# Antibody Fv variants against alkylmercury lyase

The target is alkylmercury lyase from Promicromonosporaceae.

Target sequence: MKVELLVVDACPNEAPARDVLRRVLDRVGVNVPIATVVIADDDQAQRYGFHGSPSFHVDGQDVFPVPGARPGVACRVYPTSAGLRGVPDDEALAAAVAARAAR

Starting Fv, numbered sequentially along each chain: VH: QVQLVQSGAEVKKPGSSVKVSCKASGGTFSSSIYHWVRQAPGQGLEWMGEILPELGYTDYNQRFKGRVTITADESTSTAYMELSSLRSEDTAVYYCARPKDLIHFFVLAIWGQGTLVTVSS VL: DIVMTQTPLSLSVTPGQPASISCRSSQSLLFNDVFTELHWYLQKPGQSPQLLIYEASNRASGVPDRFSGSGSGTDFTLKISRVEAEDVGVYYCMQGLKTPFTFGQGTKLEIK

Computed backbone of the complex, before any changes:
Amino acid sequence: MKVELLVVDACPNEAPARDVLRRVLDRVGVNVPIATVVIADDDQAQRYGFHGSPSFHVDGQDVFPVPGARPGVACRVYPTSAGLRGVPDDEALAAAVAARAAR
Amino acid sequence: QVQLVQSGAEVKKPGSSVKVSCKASGGTFSSSIYHWVRQAPGQGLEWMGEILPELGYTDYNQRFKGRVTITADESTSTAYMELSSLRSEDTAVYYCARPKDLIHFFVLAIWGQGTLVTVSS
Amino acid sequence: DIVMTQTPLSLSVTPGQPASISCRSSQSLLFNDVFTELHWYLQKPGQSPQLLIYEASNRASGVPDRFSGSGSGTDFTLKISRVEAEDVGVYYCMQGLKTPFTFGQGTKLEIK
């Protein structure tokens, strides 16, 4: 099982996103390292299916797919219990990761 | 340089509805957040709600939830705010606003020119 | 809802003198121990609001360095080191932490 955190350079949400992802992986019992991927341009964004920073991939797949979204170097916004944020809720990410781990 | 251009002033009767448009130019439309803020004459600013068109996400100030609907049309890069069951207290200037970028996306960096809605019998 | 309280509600300042506006929130505006969701706007007469300061202390593009913001948690201050005639208008603080987003009552700045 491969877990990736995809970010743009100097993303202010990188550290908060890593913290959420680490907590979630521990909670769902997935003991793997987080591979950080820095997306530098639109060609890399397209190659990785990257729809904004931060993104969370399990086995190469975005855990929060957005149908019809175009890859690109941009920031990403997540709906949360406190409104729109730059990182998802722990519960939302846990559910998304657990769904991928059961496959 | 993103610009927001709003529809013109309207005079409405109590009980009717108004729909204000906010056309964005000079940037990406769908990946930004569009906010609506109103200001009654001589009063402060009141946040009404927001939309993120890319996700179809809306959130409303509970004060207006039953009466406000915020929508977006990607093909015309236009956000809309509709307020129903108008009362005289709804007389205000209505603004749309958005962030400059998605790093600080709760910051209302860019504002439309405002739309005066007058509700009178 | 998070209540934002501004003081004073009105200021009359001689040109060249400093001005200070206080904003207090009913709860901490710190998100994820990183982001302070307190923002300042100026509405000049007859105009739309414009962003001055974001995240408590960062000046928006094009804002003169005589404007500064400070504070944390629940207590925030906007300072103008030397007031100029173009600074006339109403200053609003806003919290962007939790919907509904809320503004302070506004502080009207006038030139004496």

All structures and binding changes described here are a model's predictions for each variant, not measurements.

## Step 1: VH E54A and VL L97A

Alanine replaces two residues. VH Glu54 in CDR-H2 grazes target Val66 and Ala69, while VL Leu97 in CDR-L3 hydrogen bonds through its backbone to target Arg85.

The variant is predicted to bind more weakly, so the starting design remains the running best. The model cannot place it reliably on the target, and neither swap can be blamed alone.

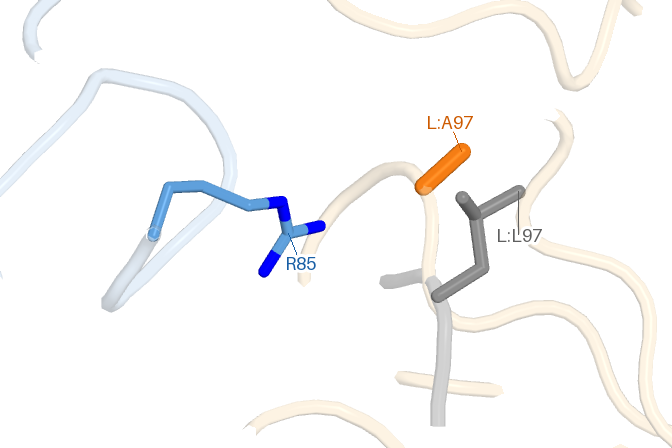
VL L97A beside target Arg85, with the old side chain in gray, the new one in orange and the target in blue. Each close-up shows one of several predicted models, with close polar atoms joined by dashes; some don't hold up in repeat predictions, and the text doesn't count them.

## Step 2: VH F106R

VH Phe106 in CDR-H3, which lies against target Leu84 and Arg85, becomes arginine.

Predicted affinity increases sharply, and the variant becomes the running best. VH Arg106 hydrogen bonds to the backbone of target Leu84 and still touches Arg85. Phenylalanine's ring cannot make this bond, which probably outweighs the cost of bringing two positive charges together.

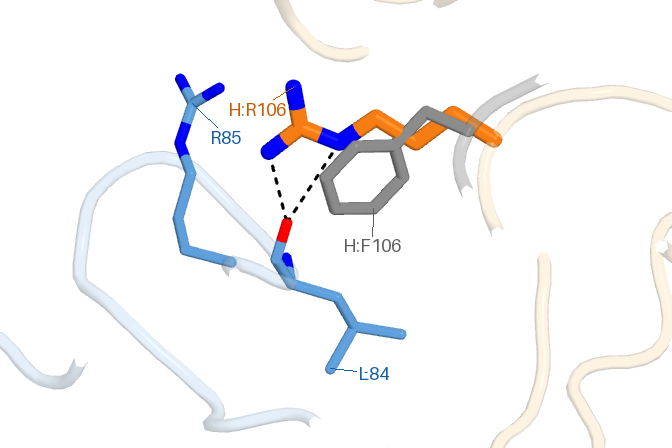
VH F106R with target Leu84 and Arg85.

## Step 3: VL V34S and VL F35L

Both swaps fall in CDR-L1, where VL Val34 brushes target Pro12 and VL Phe35 rests against target Pro12 and Asn13.

Predicted affinity is essentially unchanged, and the pair is not kept. Neither new side chain holds a consistent contact with the target, which suggests that this patch contributes little in the current design.

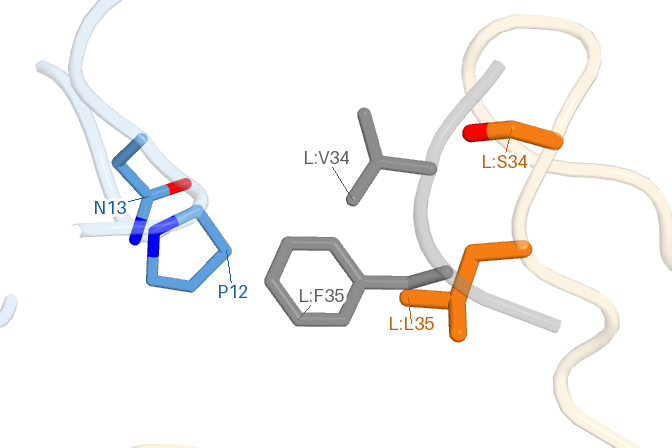
VL V34S and F35L near target Pro12 and Asn13.

## Step 4: VH Y57D

Aspartate replaces VH Tyr57 in CDR-H2, which lies across target Pro79, Gly83 and Leu84.

The calculation strongly disfavors the swap, and tyrosine stays. No dependable bound arrangement emerges. A short, charged side chain is probably a poor substitute for a broad ring on this largely nonpolar stretch of loop.

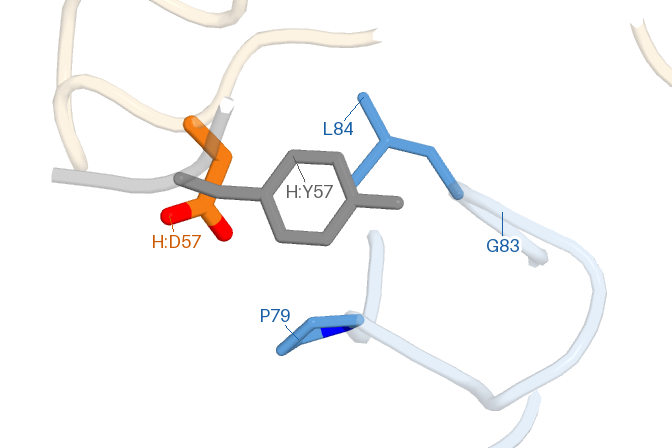
VH Y57D with target Pro79, Gly83 and Leu84.

## Step 5: VH R106Q

VH Arg106, which bonds to the backbone of target Leu84 and sits against the like-charged Arg85, becomes neutral glutamine.

The two designs perform about equally in silico, so arginine is retained. Glutamine preserves the hydrogen bond, supporting the idea that a donor matters more here than a charge. Elsewhere, VL Glu37 gains a salt bridge to target Arg85, while VL Lys98 touches target Ala82 and VL Thr99 makes a backbone hydrogen bond with it. These additions bring no net advantage.

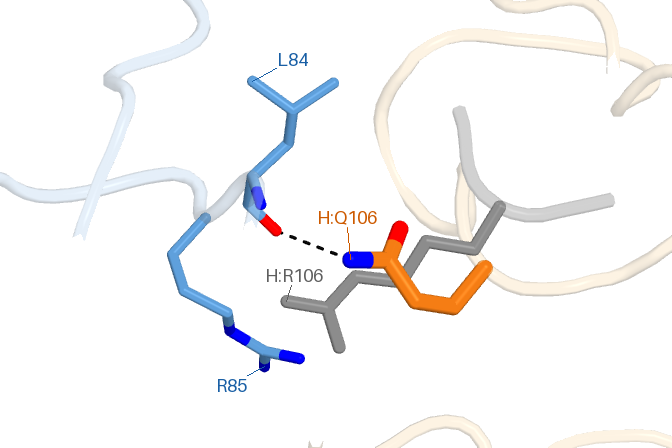
VH R106Q beside target Leu84 and Arg85.

## Step 6: VL F31Y

This swap adds a hydroxyl to VL Phe31 in CDR-L1, which leans on target Arg85.

Predicted affinity is higher, and the swap joins the running best. VL Tyr31 touches the same residue, so the contacts do not explain the gain. A more polar ring may simply be better suited to a charged neighbor.

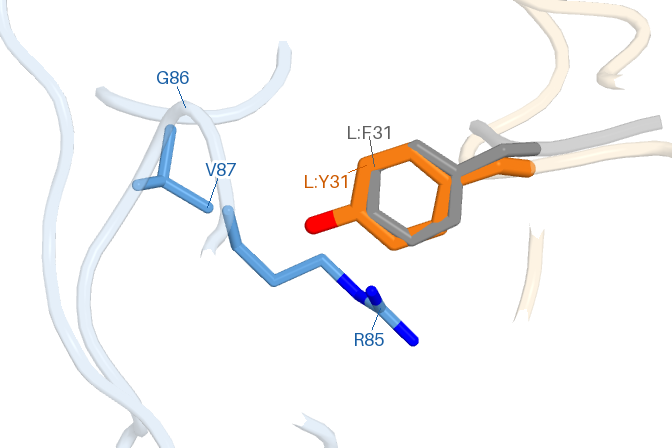
VL F31Y with target Arg85, Gly86 and Val87.

## Step 7: VL L97E

Glutamate replaces VL Leu97, the CDR-L3 residue whose backbone bonds to target Arg85.

The calculation shows no clear preference, and leucine stays. VL Glu97 keeps the backbone bond and adds a salt bridge to the same arginine. The cost of stripping water from the charged groups may cancel their attraction.

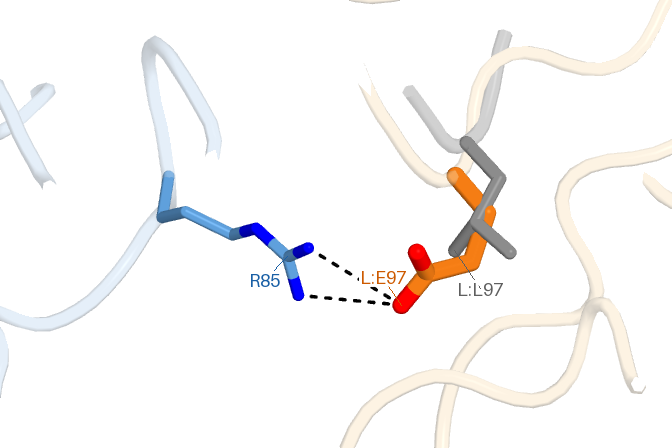
VL L97E next to target Arg85.

## Step 8: VH F105V

VH Phe105 in CDR-H3, which spans target Val77, Leu84 and Arg85, is reduced to valine.

The variant underperforms the running best in silico and is dropped. Valine reaches only target Val77, and VH Leu52 loses its own contact with that residue. New contacts from VH Arg106 to target Ala82 and Gly83, and from VL Glu37 to target Arg85, do not compensate. The ring's value probably lies in covering several loop residues at once.

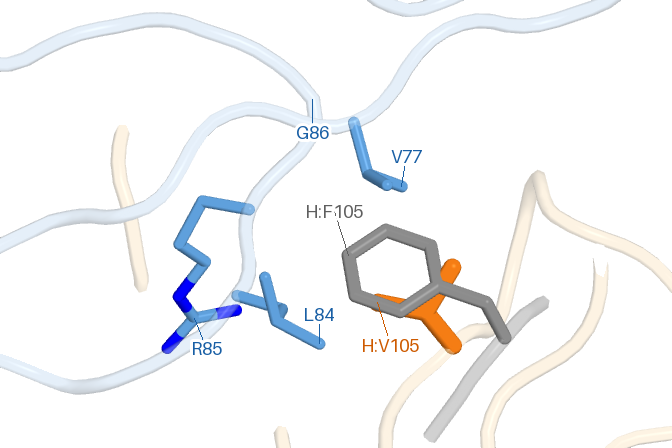
VH F105V among target Val77, Leu84, Arg85 and Gly86.

## Step 9: VH L102V

Valine replaces VH Leu102 in CDR-H3, which contacts target Cys75 and Val77.

Predicted affinity decreases, so leucine is retained. VH Val102 still meets target Cys75 but no longer reaches Val77. Both side chains are hydrophobic, which points to leucine's extra length as the useful feature.

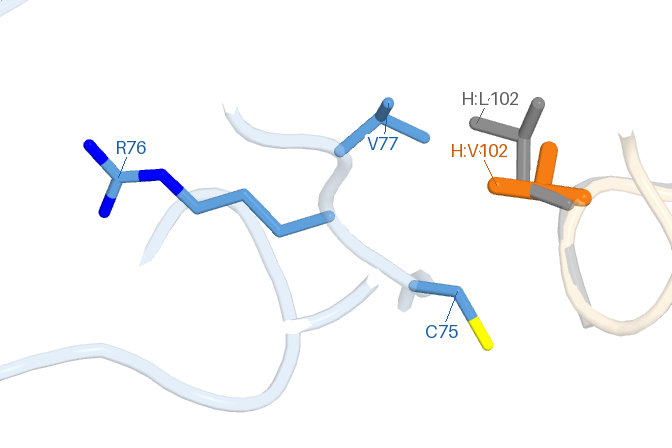
VH L102V with target Cys75, Arg76 and Val77.

## Step 10: VH Y57R

VH Tyr57, resting on target Pro79 and Leu84 in the running best, becomes arginine.

The variant is predicted to bind far more weakly and is set aside. Its position on the target is too uncertain to assign contacts. With aspartate and arginine both disfavored, this patch appears to prefer an aromatic ring to a charge of either sign.

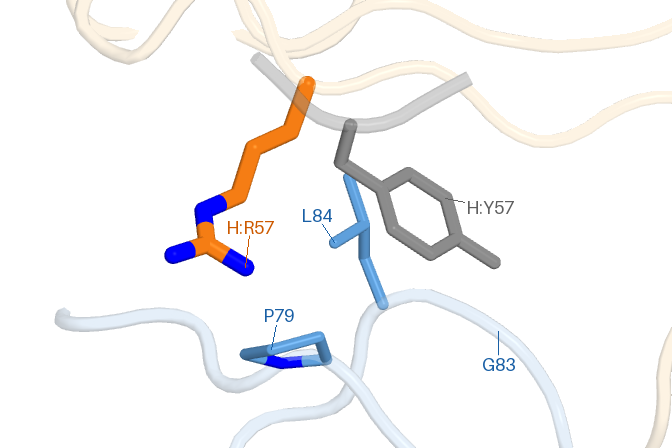
VH Y57R near target Pro79, Gly83 and Leu84.

## Step 11: VH L55N

Asparagine replaces VH Leu55 in CDR-H2, which nestles against target Val66 and Pro79.

Predicted affinity is much lower, and leucine stays. VH Asn55 makes only a glancing contact with target Pro79. Because asparagine is close to leucine in size, the likely cause is a polar amide facing two nonpolar side chains.

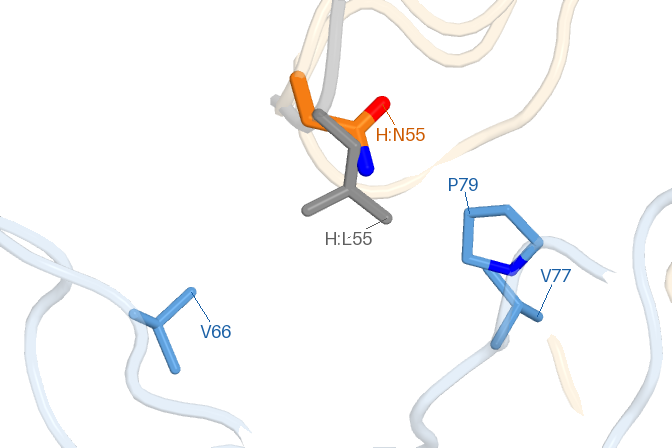
VH L55N with target Val66, Val77 and Pro79.

## Step 12: VH Y57I

Isoleucine takes the place of VH Tyr57 over target Pro79 and Leu84.

The variant underperforms by a wide margin in silico and is not kept. VH Ile57 touches only target Pro79. Its neighbors also let go: VH Leu52 loses target Leu84, and VH Leu55 loses target Val66 and Pro79. Hydrophobicity alone thus seems insufficient, and tyrosine's long, flat shape may help seat the whole CDR-H2 loop.

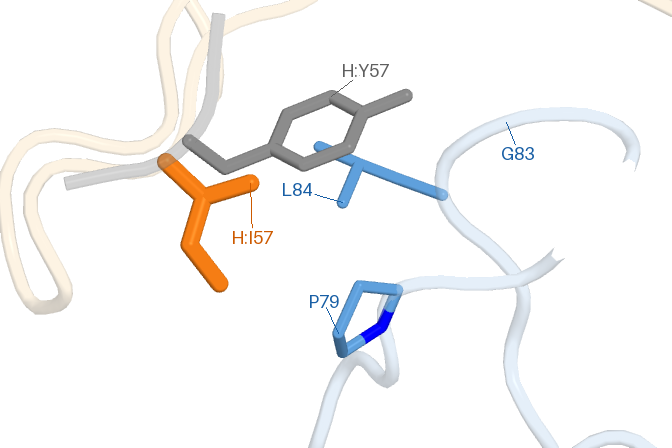
VH Y57I beside target Pro79, Gly83 and Leu84.

## Step 13: VH I103R

VH Ile103 in CDR-H3, which touches target Cys75, becomes arginine.

The variant is predicted to bind more tightly and takes over as the running best. VH Arg103 keeps the contact, plausibly through the nonpolar stem of its side chain. Meanwhile VH Glu54 settles against target Val66, and VH Leu52 loses target Val77. These shifts do not clearly account for the gain.

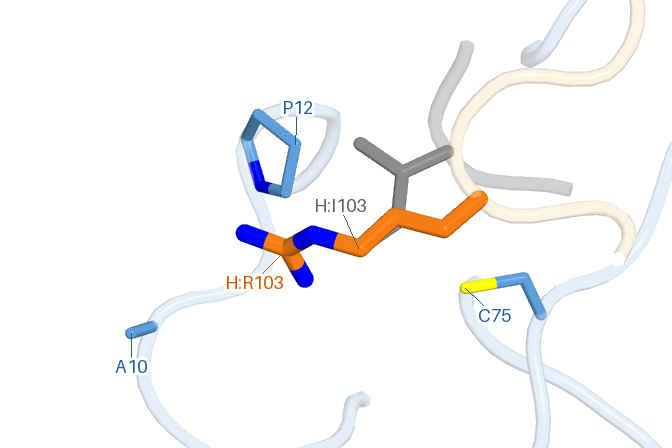
VH I103R with target Ala10, Pro12 and Cys75.

## Step 14: VL Y31E and VL N32T

Two CDR-L1 neighbors change together. VL Tyr31 lies against target Arg85, and VL Asn32 meets Pro16 in a target helix.

The calculation favors the pair, and both swaps are carried forward. VL Glu31 forms a salt bridge with target Arg85, whereas VL Thr32 has no lasting target contact. Charge pairing is a plausible reason, in line with the earlier preference for a more polar residue at VL position 31, but neither swap is tested alone.

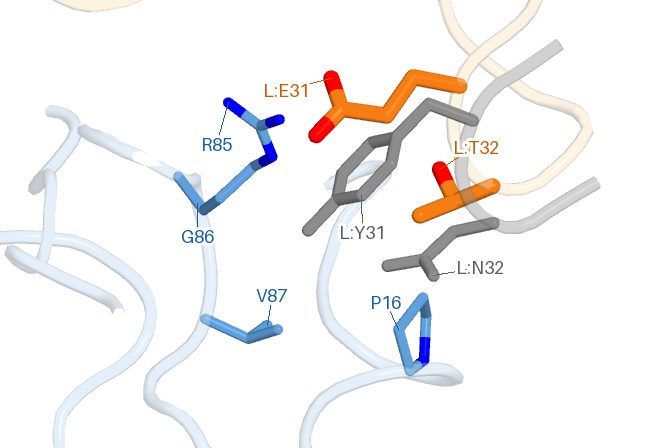
VL Y31E and N32T with target Pro16, Arg85, Gly86 and Val87.

## Step 15: VH L52I and VH E54K

In CDR-H2, isoleucine replaces VH Leu52, now only skimming target Val77 and Leu84, and lysine replaces VH Glu54, which rests on target Val66.

Predicted affinity decreases steeply, leaving the running best unchanged. VH Ile52 sits against target Leu84, and VL Glu31 gains close contact with target Arg85. However, VH Lys54 only grazes target Val66 and Ala69, and VH Leu55 loses its hold on Val66. Looser packing there may explain the loss, whether it stems from the altered branching, the charge reversal or both.

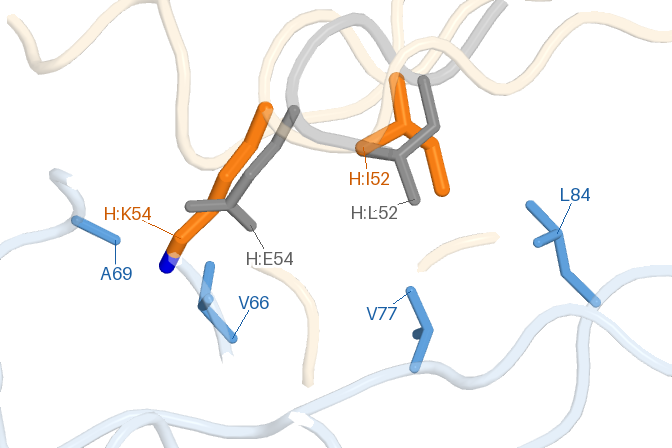
VH L52I and E54K near target Val66, Ala69, Val77 and Leu84.

## Step 16: VL T99Y

Tyrosine replaces VL Thr99 in CDR-L3, which has no persistent contact with the target.

The variant outperforms the running best in silico and replaces it. VL Tyr99 lies against target Gly83, and VH Arg103 gains contact with target Pro12. In exchange, VL Glu31 loses its salt bridge to target Arg85, and VL Phe35 leaves target Asn13. Glycine leaves the backbone accessible, so a large ring probably helps by covering surface that threonine does not reach.

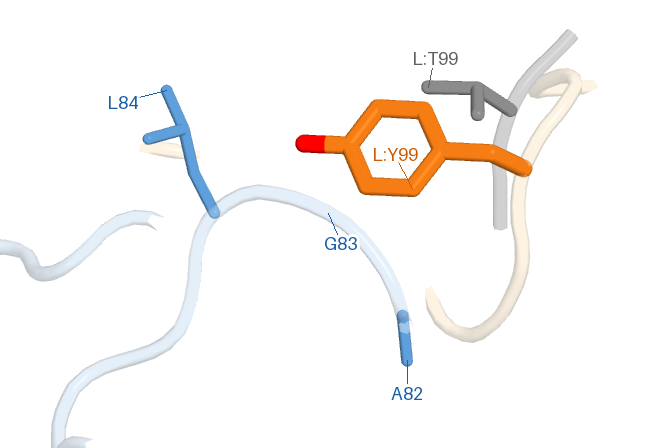
VL T99Y with target Ala82, Gly83 and Leu84.

## Step 17: VH E50W and VH D59H

Two acidic CDR-H2 residues become tryptophan and histidine. VH Glu50 has only marginal contact with target Leu84, as does VH Asp59 with target Gly83.

The pair is heavily disfavored by the calculation, and neither swap is kept. The model finds no reliable placement for the variant. The bulkier rings may crowd the target loop, but their separate effects are unknown.

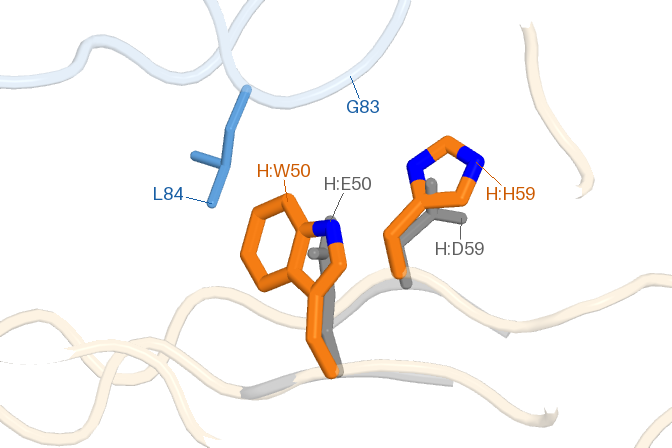
VH E50W and D59H, laid onto the earlier design's pose, with target Gly83 and Leu84.

## The final design

The overall best is the design from step 16, which is predicted to bind far more tightly than the start. It carries VH I103R and F106R together with VL F31E (by way of tyrosine), N32T and T99Y.

Final Fv: VH: QVQLVQSGAEVKKPGSSVKVSCKASGGTFSSSIYHWVRQAPGQGLEWMGEILPELGYTDYNQRFKGRVTITADESTSTAYMELSSLRSEDTAVYYCARPKDLRHFRVLAIWGQGTLVTVSS VL: DIVMTQTPLSLSVTPGQPASISCRSSQSLLETDVFTELHWYLQKPGQSPQLLIYEASNRASGVPDRFSGSGSGTDFTLKISRVEAEDVGVYYCMQGLKYPFTFGQGTKLEIK

Its interface is modelled with confidence and lies mostly on target loops. In this structure, VH Arg103 also hydrogen bonds to the backbone of target Ala10, and VL Asp33 supplies the salt bridge to target Arg85.

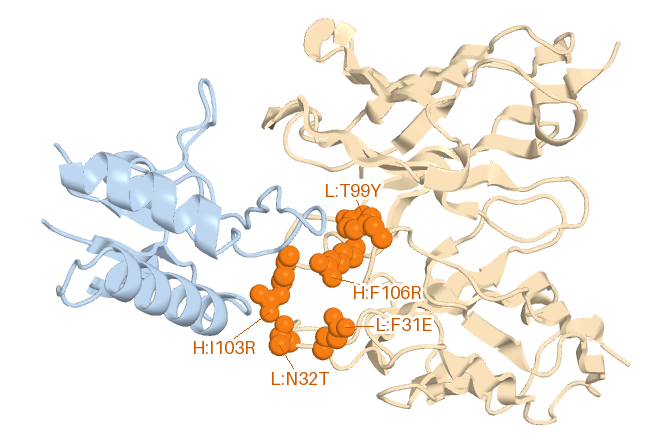
The final complex, with the target in pale blue, the binder in pale orange and side chains that differ from the start as orange spheres.

## What this target wants from a binder

The predictions favor broad nonpolar coverage of target Val66, Cys75, Val77, Pro79 and Leu84. Aromatic rings at VH positions 57 and 105 and leucines at VH positions 55 and 102 carry much of it, with VH Ile33 and Leu52 also meeting target Leu84. Around this core, the calculation prefers a hydrogen bond donor such as arginine or glutamine at VH position 106, arginine at VH position 103, and tyrosine at VL position 99 over target Gly83.

Near target Arg85, the predictions lean toward a polar residue at VL position 31, although an added salt bridge does not by itself ensure higher predicted affinity. They argue against shortening the core side chains, replacing VH Tyr57 with a charged or aliphatic residue, or making VH Leu55 polar. They also disfavor the paired swaps VH L52I with E54K and VH E50W with D59H, a sign that lightly engaged positions beside the core are not necessarily free to change.